Mutating a minibinder against a HEPN domain protein

The target is pEK499-p136, a HEPN domain-containing protein from Bacteroidota.

Target sequence: MGNYKNIETEFIERTLELISQYDEKMQSLDFEKQFNHTLLINCLLGIIVLPKEKTISYLPTDRITEDLKREMGIGNSTINKDITDMRSLIVGLRHSISHFDIQFNSNDDDFLIDKIVFLDNKRSSNYIVATFLSEELLNFIRYYGGWVVHSINKNMINEQA

Starting binder sequence: SEAREILLEFVREYYELVERAAEEYPDEEVRRFLERLKRTLKALEEGVPPEEAIEYARRLFRQ

The predicted pose of the binder on its target:
């Protein structure tokens, strides 16, 4: 794309850049410090919240299969069986994030977050949208962010022609 | 500490990105997200541990 007038793709690309910079810097530190993921994950979920309106029609509608989960790097995470496609997953995640219905589960020891649980209490009490292993959520964000940017750029080129 | 400074720099830069986007696309969900980031950043600047900063901001925002 020769012109980044679309704020959503610029935001997503810059966010992914910041994630890479953060990861690069944190890899040089000891193990204990690498588990500050809670704040990082909260900051990164904007990729899911900000794309809206005209962009929602560009969201992936692919069925969620075990092969797709592996391709996204989330093969060990779980998605509610009632959520069968990517668009439905993203809508559920947006509800969870917007209402901050998110649980951070850890093992018995201090602050080592194992899982991130996205809930949608407006749908039903303690409705679980998805449970991500903490290490897999970043894979998902990178895969999805790239997918959305590609989809937006593809549609912008068609509209500008 | 070094890890803390890296996280603060990241959150400051990310807040600025969200703030610019919010100006172009004013929306209640985006506004709520921006306020949560603002409170998280403020808590981190005041010395609240990263794990507690998210929970602190969550309680203030959702009440």

All the structures and binding outcomes that follow come from computation, and none has been measured.

Round 1 combines Y25F, E29P, L44F and E51D. The binder's Tyr25, Leu44 and Glu51 rest against the target's Ile7, Leu39 and Phe111 respectively, while Glu29 forms a salt bridge with target Arg94 and a hydrogen bond with Ser98. The set is predicted to leave the stability of the complex essentially unchanged. Phe25 adds target Leu50 and Asp51 keeps Phe111, but Pro29 and Phe44 have no lasting partner. Either the lost contacts matter little or gains offset them. The starting sequence remains the working design, the best so far and the basis for further mutation.

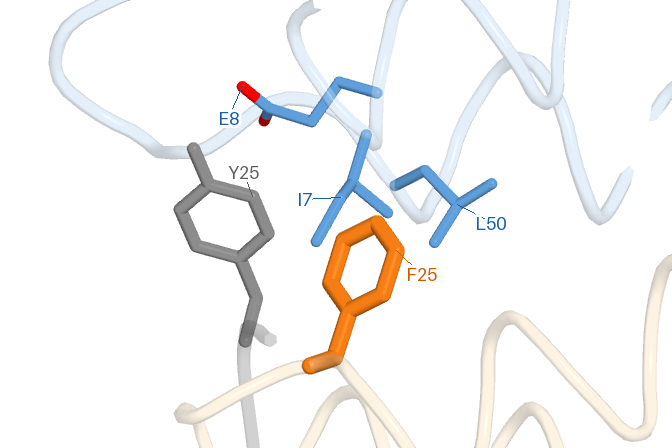
Y25F beside target Ile7, Glu8 and Leu50, with the old side chain in gray, the new one in orange and target residues in blue. Only one of the repeated predictions is pictured each time, with dashes for its possible hydrogen bonds; the text follows the consensus of the predictions, so the two can differ.

Round 2 makes E9D, E13R, P50N and E51V. In the binder's first helix, Glu9 pairs with target Lys25 and Glu13 touches Leu18; in its third, Pro50 meets target Leu39 and Glu51 meets Phe111. Predicted stability hardly moves, and the mutations are dropped. The binder shifts, and the shorter Asp9 only grazes Lys25. Arg13 hydrogen-bonds to target Gln21 but brings a like charge near Lys25, effects that may cancel.

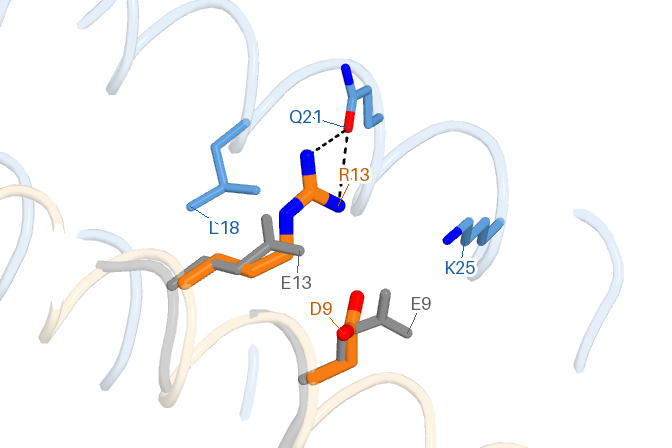
E13R and E9D with target Leu18, Gln21 and Lys25.

Round 3 tests R36K in the second helix, where Arg36 lies against target Phe100 and hydrogen-bonds to the backbone of Ile97. No appreciable change in stability is predicted. Lysine keeps the Phe100 contact without the hydrogen bond, suggesting that this bond contributes little here. Arginine stays.

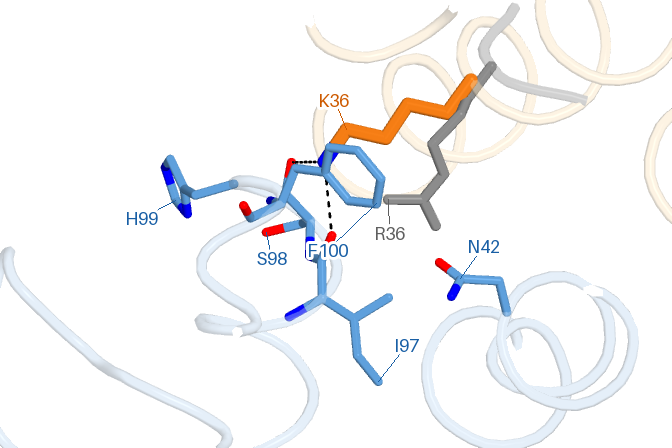
R36K near target Ile97, Ser98, His99 and Phe100.

In round 4, L17K replaces a first-helix leucine that packs against target Phe11 and Arg14. This is predicted to destabilize the complex and is rejected. The binder can no longer be placed with confidence, so its new contacts are unknown. A positive charge is probably a poor match for an aromatic ring and a neighboring arginine.

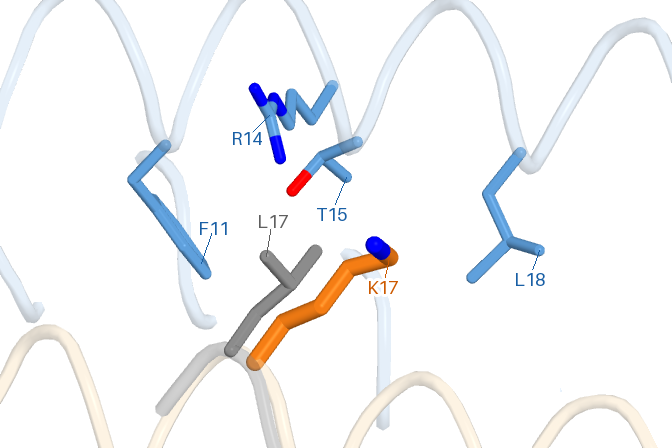
L17K with target Phe11, Arg14, Thr15 and Leu18.

Round 5 introduces F10M, Y14I, F33Q and E51F. Binder Phe10 sits among target Leu18, Ile19, Tyr22, Leu40, Cys43 and Leu44. Tyr14 contacts target Phe11, Thr15 and Cys43 and hydrogen-bonds to the backbone of Cys43 and Gly46. Phe33 covers those same two residues, and Glu51 touches Phe111. The combination is predicted to destabilize the complex severely and is discarded. No reliable binding arrangement emerges. Stripping aromatic rings from the center of the interface is a plausible cause, though no single mutation can be blamed.

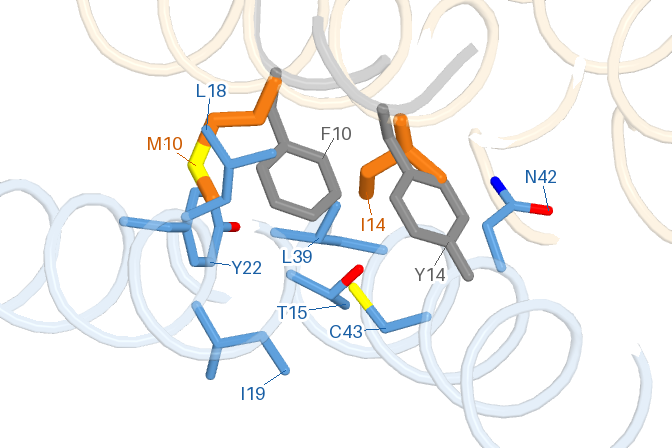
F10M and Y14I among target Thr15, Leu18, Ile19, Tyr22, Leu39, Asn42 and Cys43.

Round 6 brings E2W, E13Q, P50L and R62M. Binder Glu2, Glu13 and Pro50 touch target Leu29, Leu18 and Leu39 respectively. Arg62 engages a target loop, packing against Phe100, hydrogen-bonding to the His99 backbone and pairing with Asp101. The prediction is a destabilized complex, so the working design stands. Gln13 retains Leu18 and Leu50 of the binder finds target Phe35, but Trp2 and Met62 make only glancing contact. Losing the polar bonds of Arg62 may account for part of the cost.

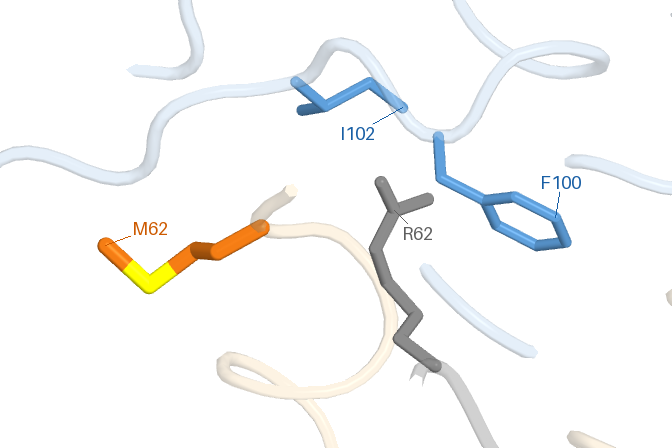
R62M near target Phe100 and Ile102, with the old binder superimposed on the new pose.

Round 7 returns to Leu17, the binder's contact with target Phe11 and Arg14, with L17F. Phenylalanine is predicted to destabilize the complex, and leucine is kept. The binder's position becomes uncertain. Since both a charged chain and a larger hydrophobic ring fare poorly, the site seems to select for shape as well as nonpolar character.

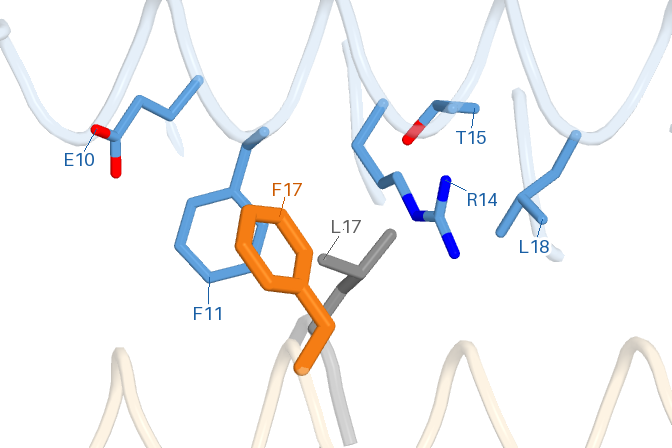
L17F with target Glu10, Phe11, Arg14, Thr15 and Leu18.

Round 8 reverses a charge in the first helix with R20E. The binder's Arg20 only brushes target Glu10. The mutation is predicted to stabilize the complex and enters the working design. Glu20 forms a salt bridge with target Arg14, so the likely benefit is that a positive charge near that arginine has become a complementary one. Other contacts adjust: binder Tyr14 gains target Leu18 and Asn42, while binder Phe10 leaves Leu40.

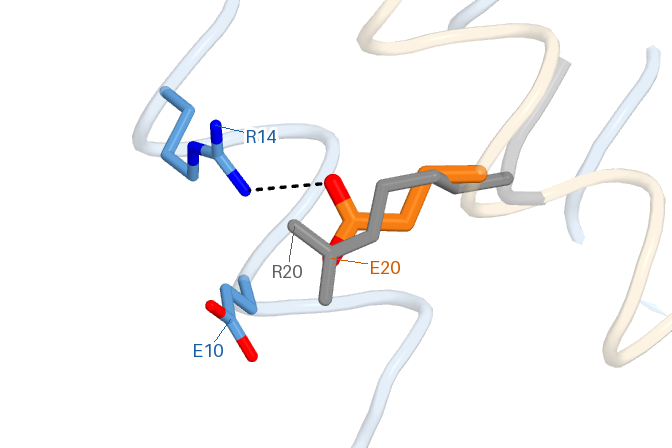
R20E with target Glu10 and Arg14.

Round 9 tries L7F at a first-helix leucine that now leans on target Tyr22. The complex is predicted to be about as stable as before. Phe7 keeps Tyr22 and also reaches target Leu39, so there appears to be room for a ring but little reward for it. Leu7 is retained.

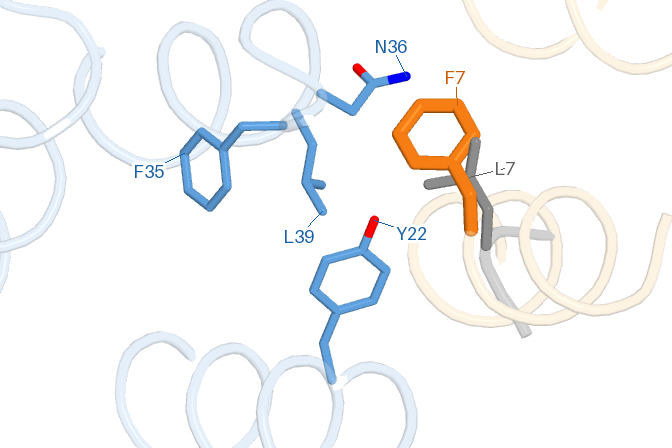
L7F near target Tyr22, Phe35, Asn36 and Leu39.

Round 10 makes Y14M. Binder Tyr14 is now surrounded by target Phe11, Thr15, Leu18, Asn42 and Cys43, with hydrogen bonds to the backbone of the last two. A large destabilization is predicted, and the mutation is dropped. The modelled binder finds no dependable position. Flexible methionine presumably cannot replace a broad, rigid ring tipped with a hydroxyl group.

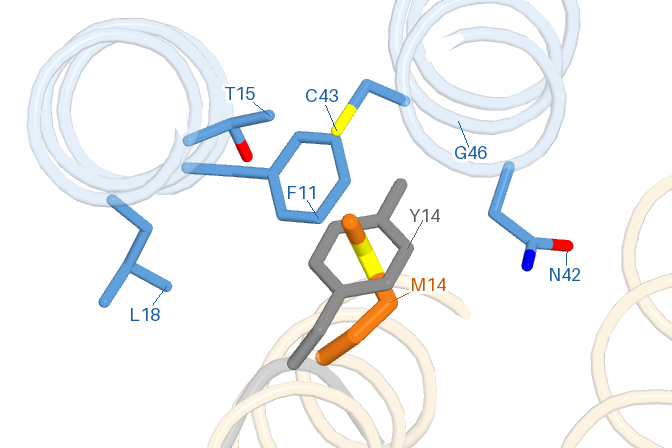
Y14M amid target Phe11, Thr15, Leu18, Asn42, Cys43 and Gly46.

Round 11 joins L17F to E24Q, L44K and L60A. Binder Leu17 lies against target Phe11, Arg14 and Thr15, and Glu24 against Ile7; Leu44 and Leu60 have no persistent target partner. Together the mutations are predicted to destabilize the complex greatly, and none is kept. The binding geometry is left unresolved. L17F was already unfavorable alone, and removing two leucines might also weaken the binder's own fold.

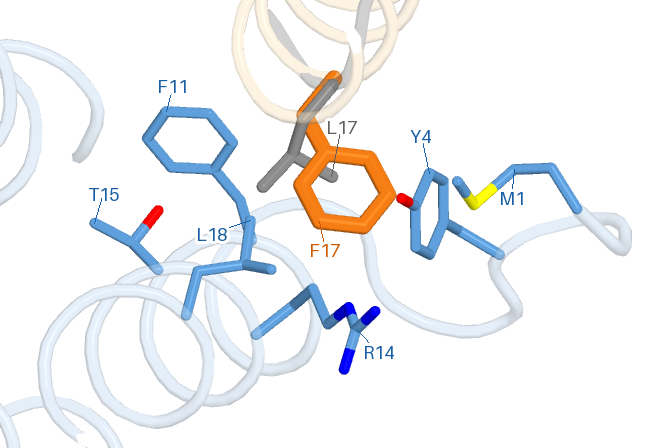
L17F with target residues including Phe11, Arg14, Thr15 and Leu18.

Round 12 repeats R36K, now alongside Glu20, with Arg36 resting on target Phe100. This time it is predicted to destabilize the complex, and Arg36 remains. Lysine still touches Phe100, while binder Glu29 gains a salt bridge to target Lys52 and binder Tyr25 loses contact with that lysine. These changes do not readily explain the result, but a mutation's effect can evidently depend on its background.

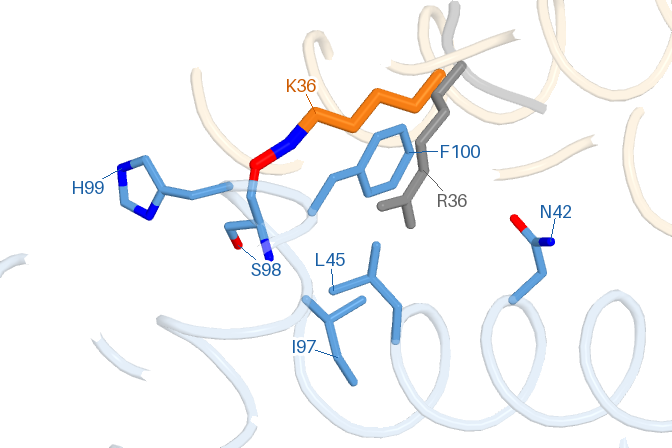
R36K near target Asn42, Leu45 and Phe100.

Round 13 combines I6L, E13L, R36K and P50A. Binder Ile6 nestles against target Tyr22, Lys25 and Met26, Glu13 touches Leu18, and Arg36 touches Phe100. Pro50 has no regular contact. The set is predicted to be strongly destabilizing and is abandoned. Without a trustworthy model of the bound state, the cause is unclear, although R36K carries a predicted cost on its own.

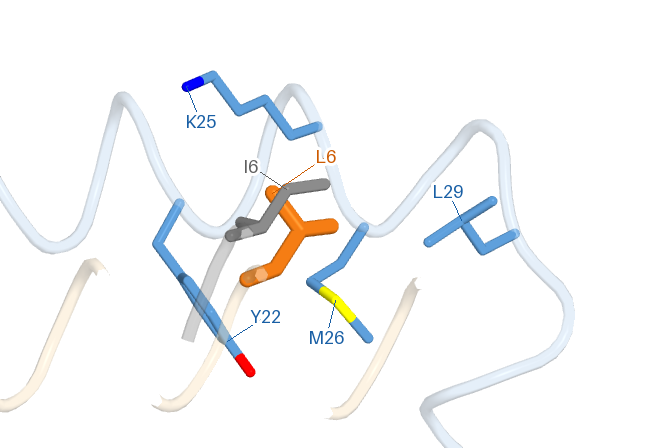
I6L with target Tyr22, Lys25, Met26 and Leu29.

Round 14 tests L7M, again at the leucine beside target Tyr22. The predicted effect on stability is negligible, so leucine stays. Methionine preserves that contact, though binder Tyr14 loses its hydrogen bond to target Cys43. Position 7 appears to accept hydrophobic side chains of several shapes.

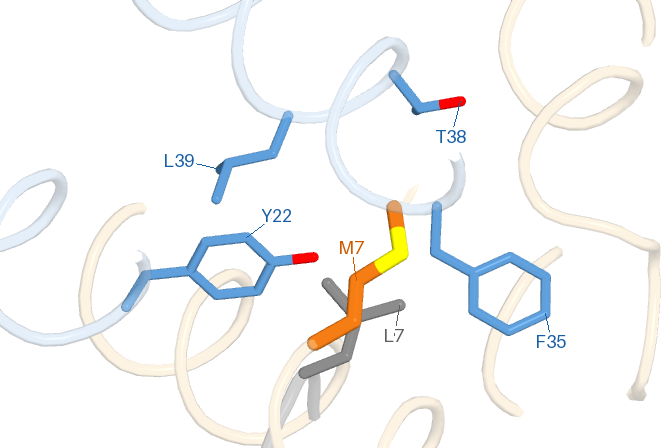
L7M near target Tyr22, Phe35, Thr38 and Leu39.

Round 15 makes F10L, F33Y, A53N and L60K. Binder Phe10 contacts target Leu18, Tyr22 and Leu39, and Phe33 contacts Asn42, Leu45 and Gly46. Ala53 just reaches target Thr38, while Leu60 has no stable partner. The group is predicted neither to stabilize nor to destabilize the complex appreciably and is not adopted. In a shifted pose, Leu10 keeps the same neighbors, Tyr33 hydrogen-bonds to the backbone of target Asn42, and Asn53 to that of Gln34. The salt bridge from binder Glu9 is lost. Preserving hydrophobic bulk at positions 10 and 33 may be why the set is tolerated.

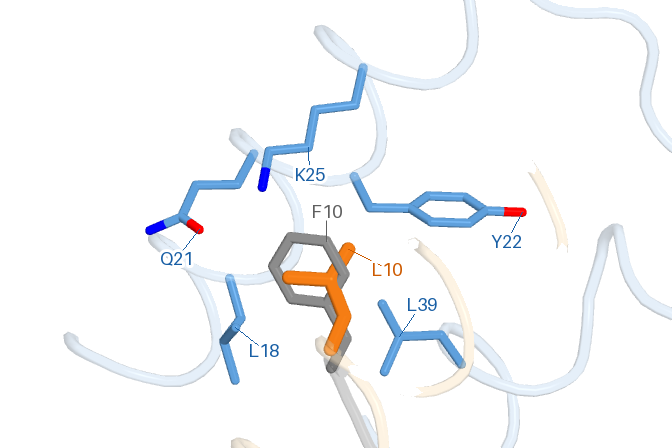
F10L among target Leu18, Gln21, Tyr22, Lys25 and Leu39.

Round 16 introduces R36Y, E51L, I54L and F61A. Binder Arg36 touches target Phe100. In the third helix, Glu51 has no consistent partner, Ile54 meets target Phe104, and Phe61 meets both phenylalanines. The combination is predicted to stabilize the complex substantially, and all four mutations join the working design. Tyr36 packs against target Leu45 and Phe100 and hydrogen-bonds to Asn42. Leu51 reaches Phe104 and Ile113, Leu54 spans Thr38 and Phe104, and Ala61 still touches Phe100. Elsewhere, binder Tyr25 gains a hydrogen bond to target Glu8, while Tyr14 loses its bond to Asn42. Exchanging charged side chains for ones that cover this hydrophobic patch probably helps, but the credit cannot be divided among the mutations.

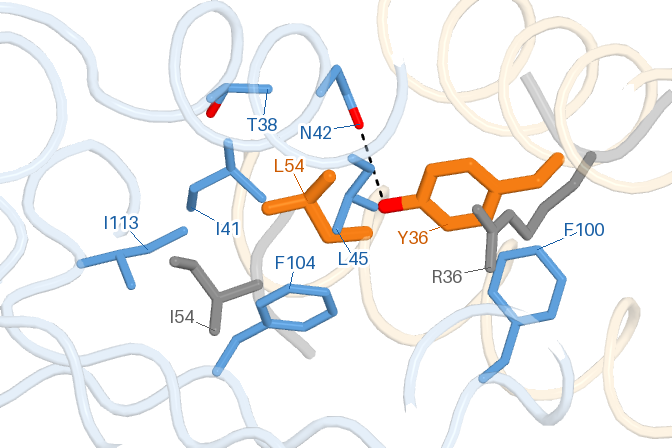
I54L and R36Y with target Thr38, Asn42, Leu45, Phe100 and Phe104, the old binder overlaid on the new pose.

Round 17 makes V11I, E13L, Y14R and Y25R. Binder Val11 skims target Leu39, and Glu13 skims Leu18 and Gln21. Tyr14 packs against target Phe11, Thr15, Asn42 and Cys43, while Tyr25 contacts Ile7, Leu50 and Lys52 and hydrogen-bonds to Glu8. The complex is predicted to be sharply destabilized, and the set is rejected. Ile11 packs against Leu39, and both arginines form hydrogen bonds. However, Arg14 of the binder puts a charge in a largely nonpolar site, and Arg25 approaches the like-charged target Arg94. The new bonds apparently cannot make up for these mismatches and the missing rings.

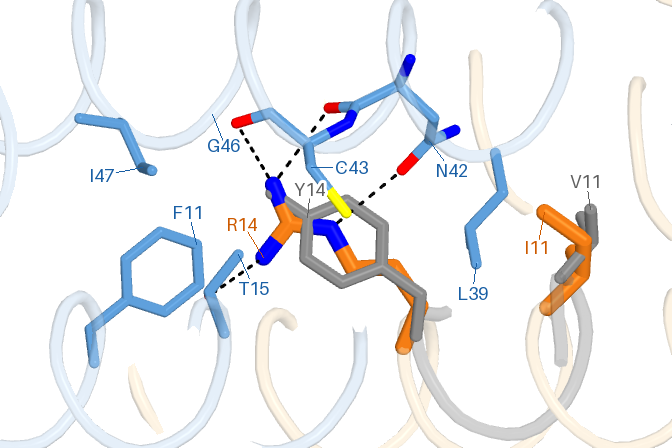
Y14R and V11I with target Phe11, Thr15, Leu39, Asn42 and Cys43.

Round 18 tests F33S in the second helix, where Phe33 covers target Leu45, Gly46 and Val49. Serine is predicted to destabilize the complex greatly, so phenylalanine is kept. Ser33 makes only faint contact with Val49. Because glycine has no side chain, the target probably offers a hollow here that a ring fills and a small polar residue leaves empty.

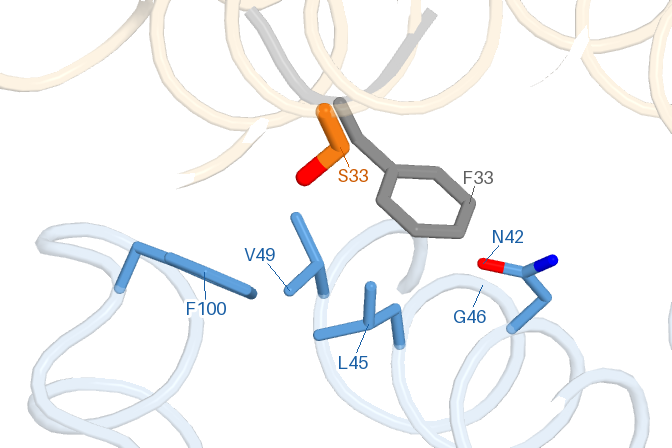
F33S with target Asn42, Leu45, Gly46, Val49 and Phe100.

The best design overall is the one from round 16. It carries R20E, R36Y, E51L, I54L and F61A, and is predicted to form a much more stable complex than the starting binder.

Final binder sequence: SEAREILLEFVREYYELVEEAAEEYPDEEVRRFLEYLKRTLKALEEGVPPLEALEYARRLARQ

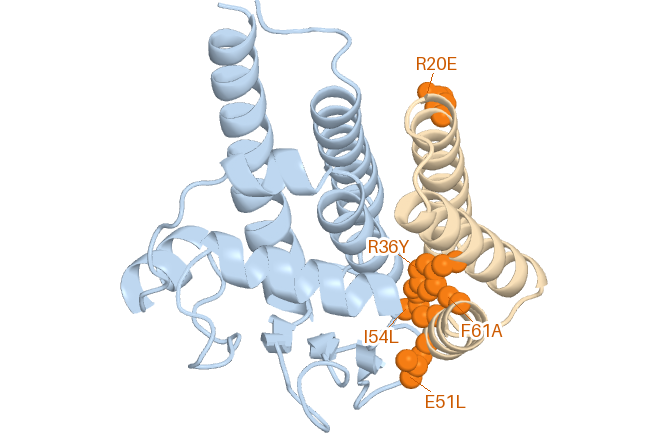
The final complex, with the target in pale blue, the binder in pale orange and the mutated side chains as orange spheres.

The predictions favor a binder with a closely fitted hydrophobic center. The clearest preferences are tyrosine at position 14, against target Phe11, Thr15, Asn42 and Cys43; leucine at 17, beside target Phe11 and Arg14; and an aromatic ring at 33, over target Leu45, Gly46 and Val49. Positions 7 and 10, near target Tyr22 and Leu39, appear to allow more variety among hydrophobic side chains. The patch around target Phe100, Phe104 and Ile113 is best served by Tyr36, Leu51, Leu54 and Ala61, which are supported only as a group.

At the edges, the predictions favor complementary charges, above all glutamate at position 20 facing target Arg14. Binder Arg62, paired with target Asp101, also seems worth keeping. They argue against replacing the ring at 14, putting lysine or phenylalanine at 17, shrinking 33 to a small polar residue, and using lysine at 36 once Glu20 is present.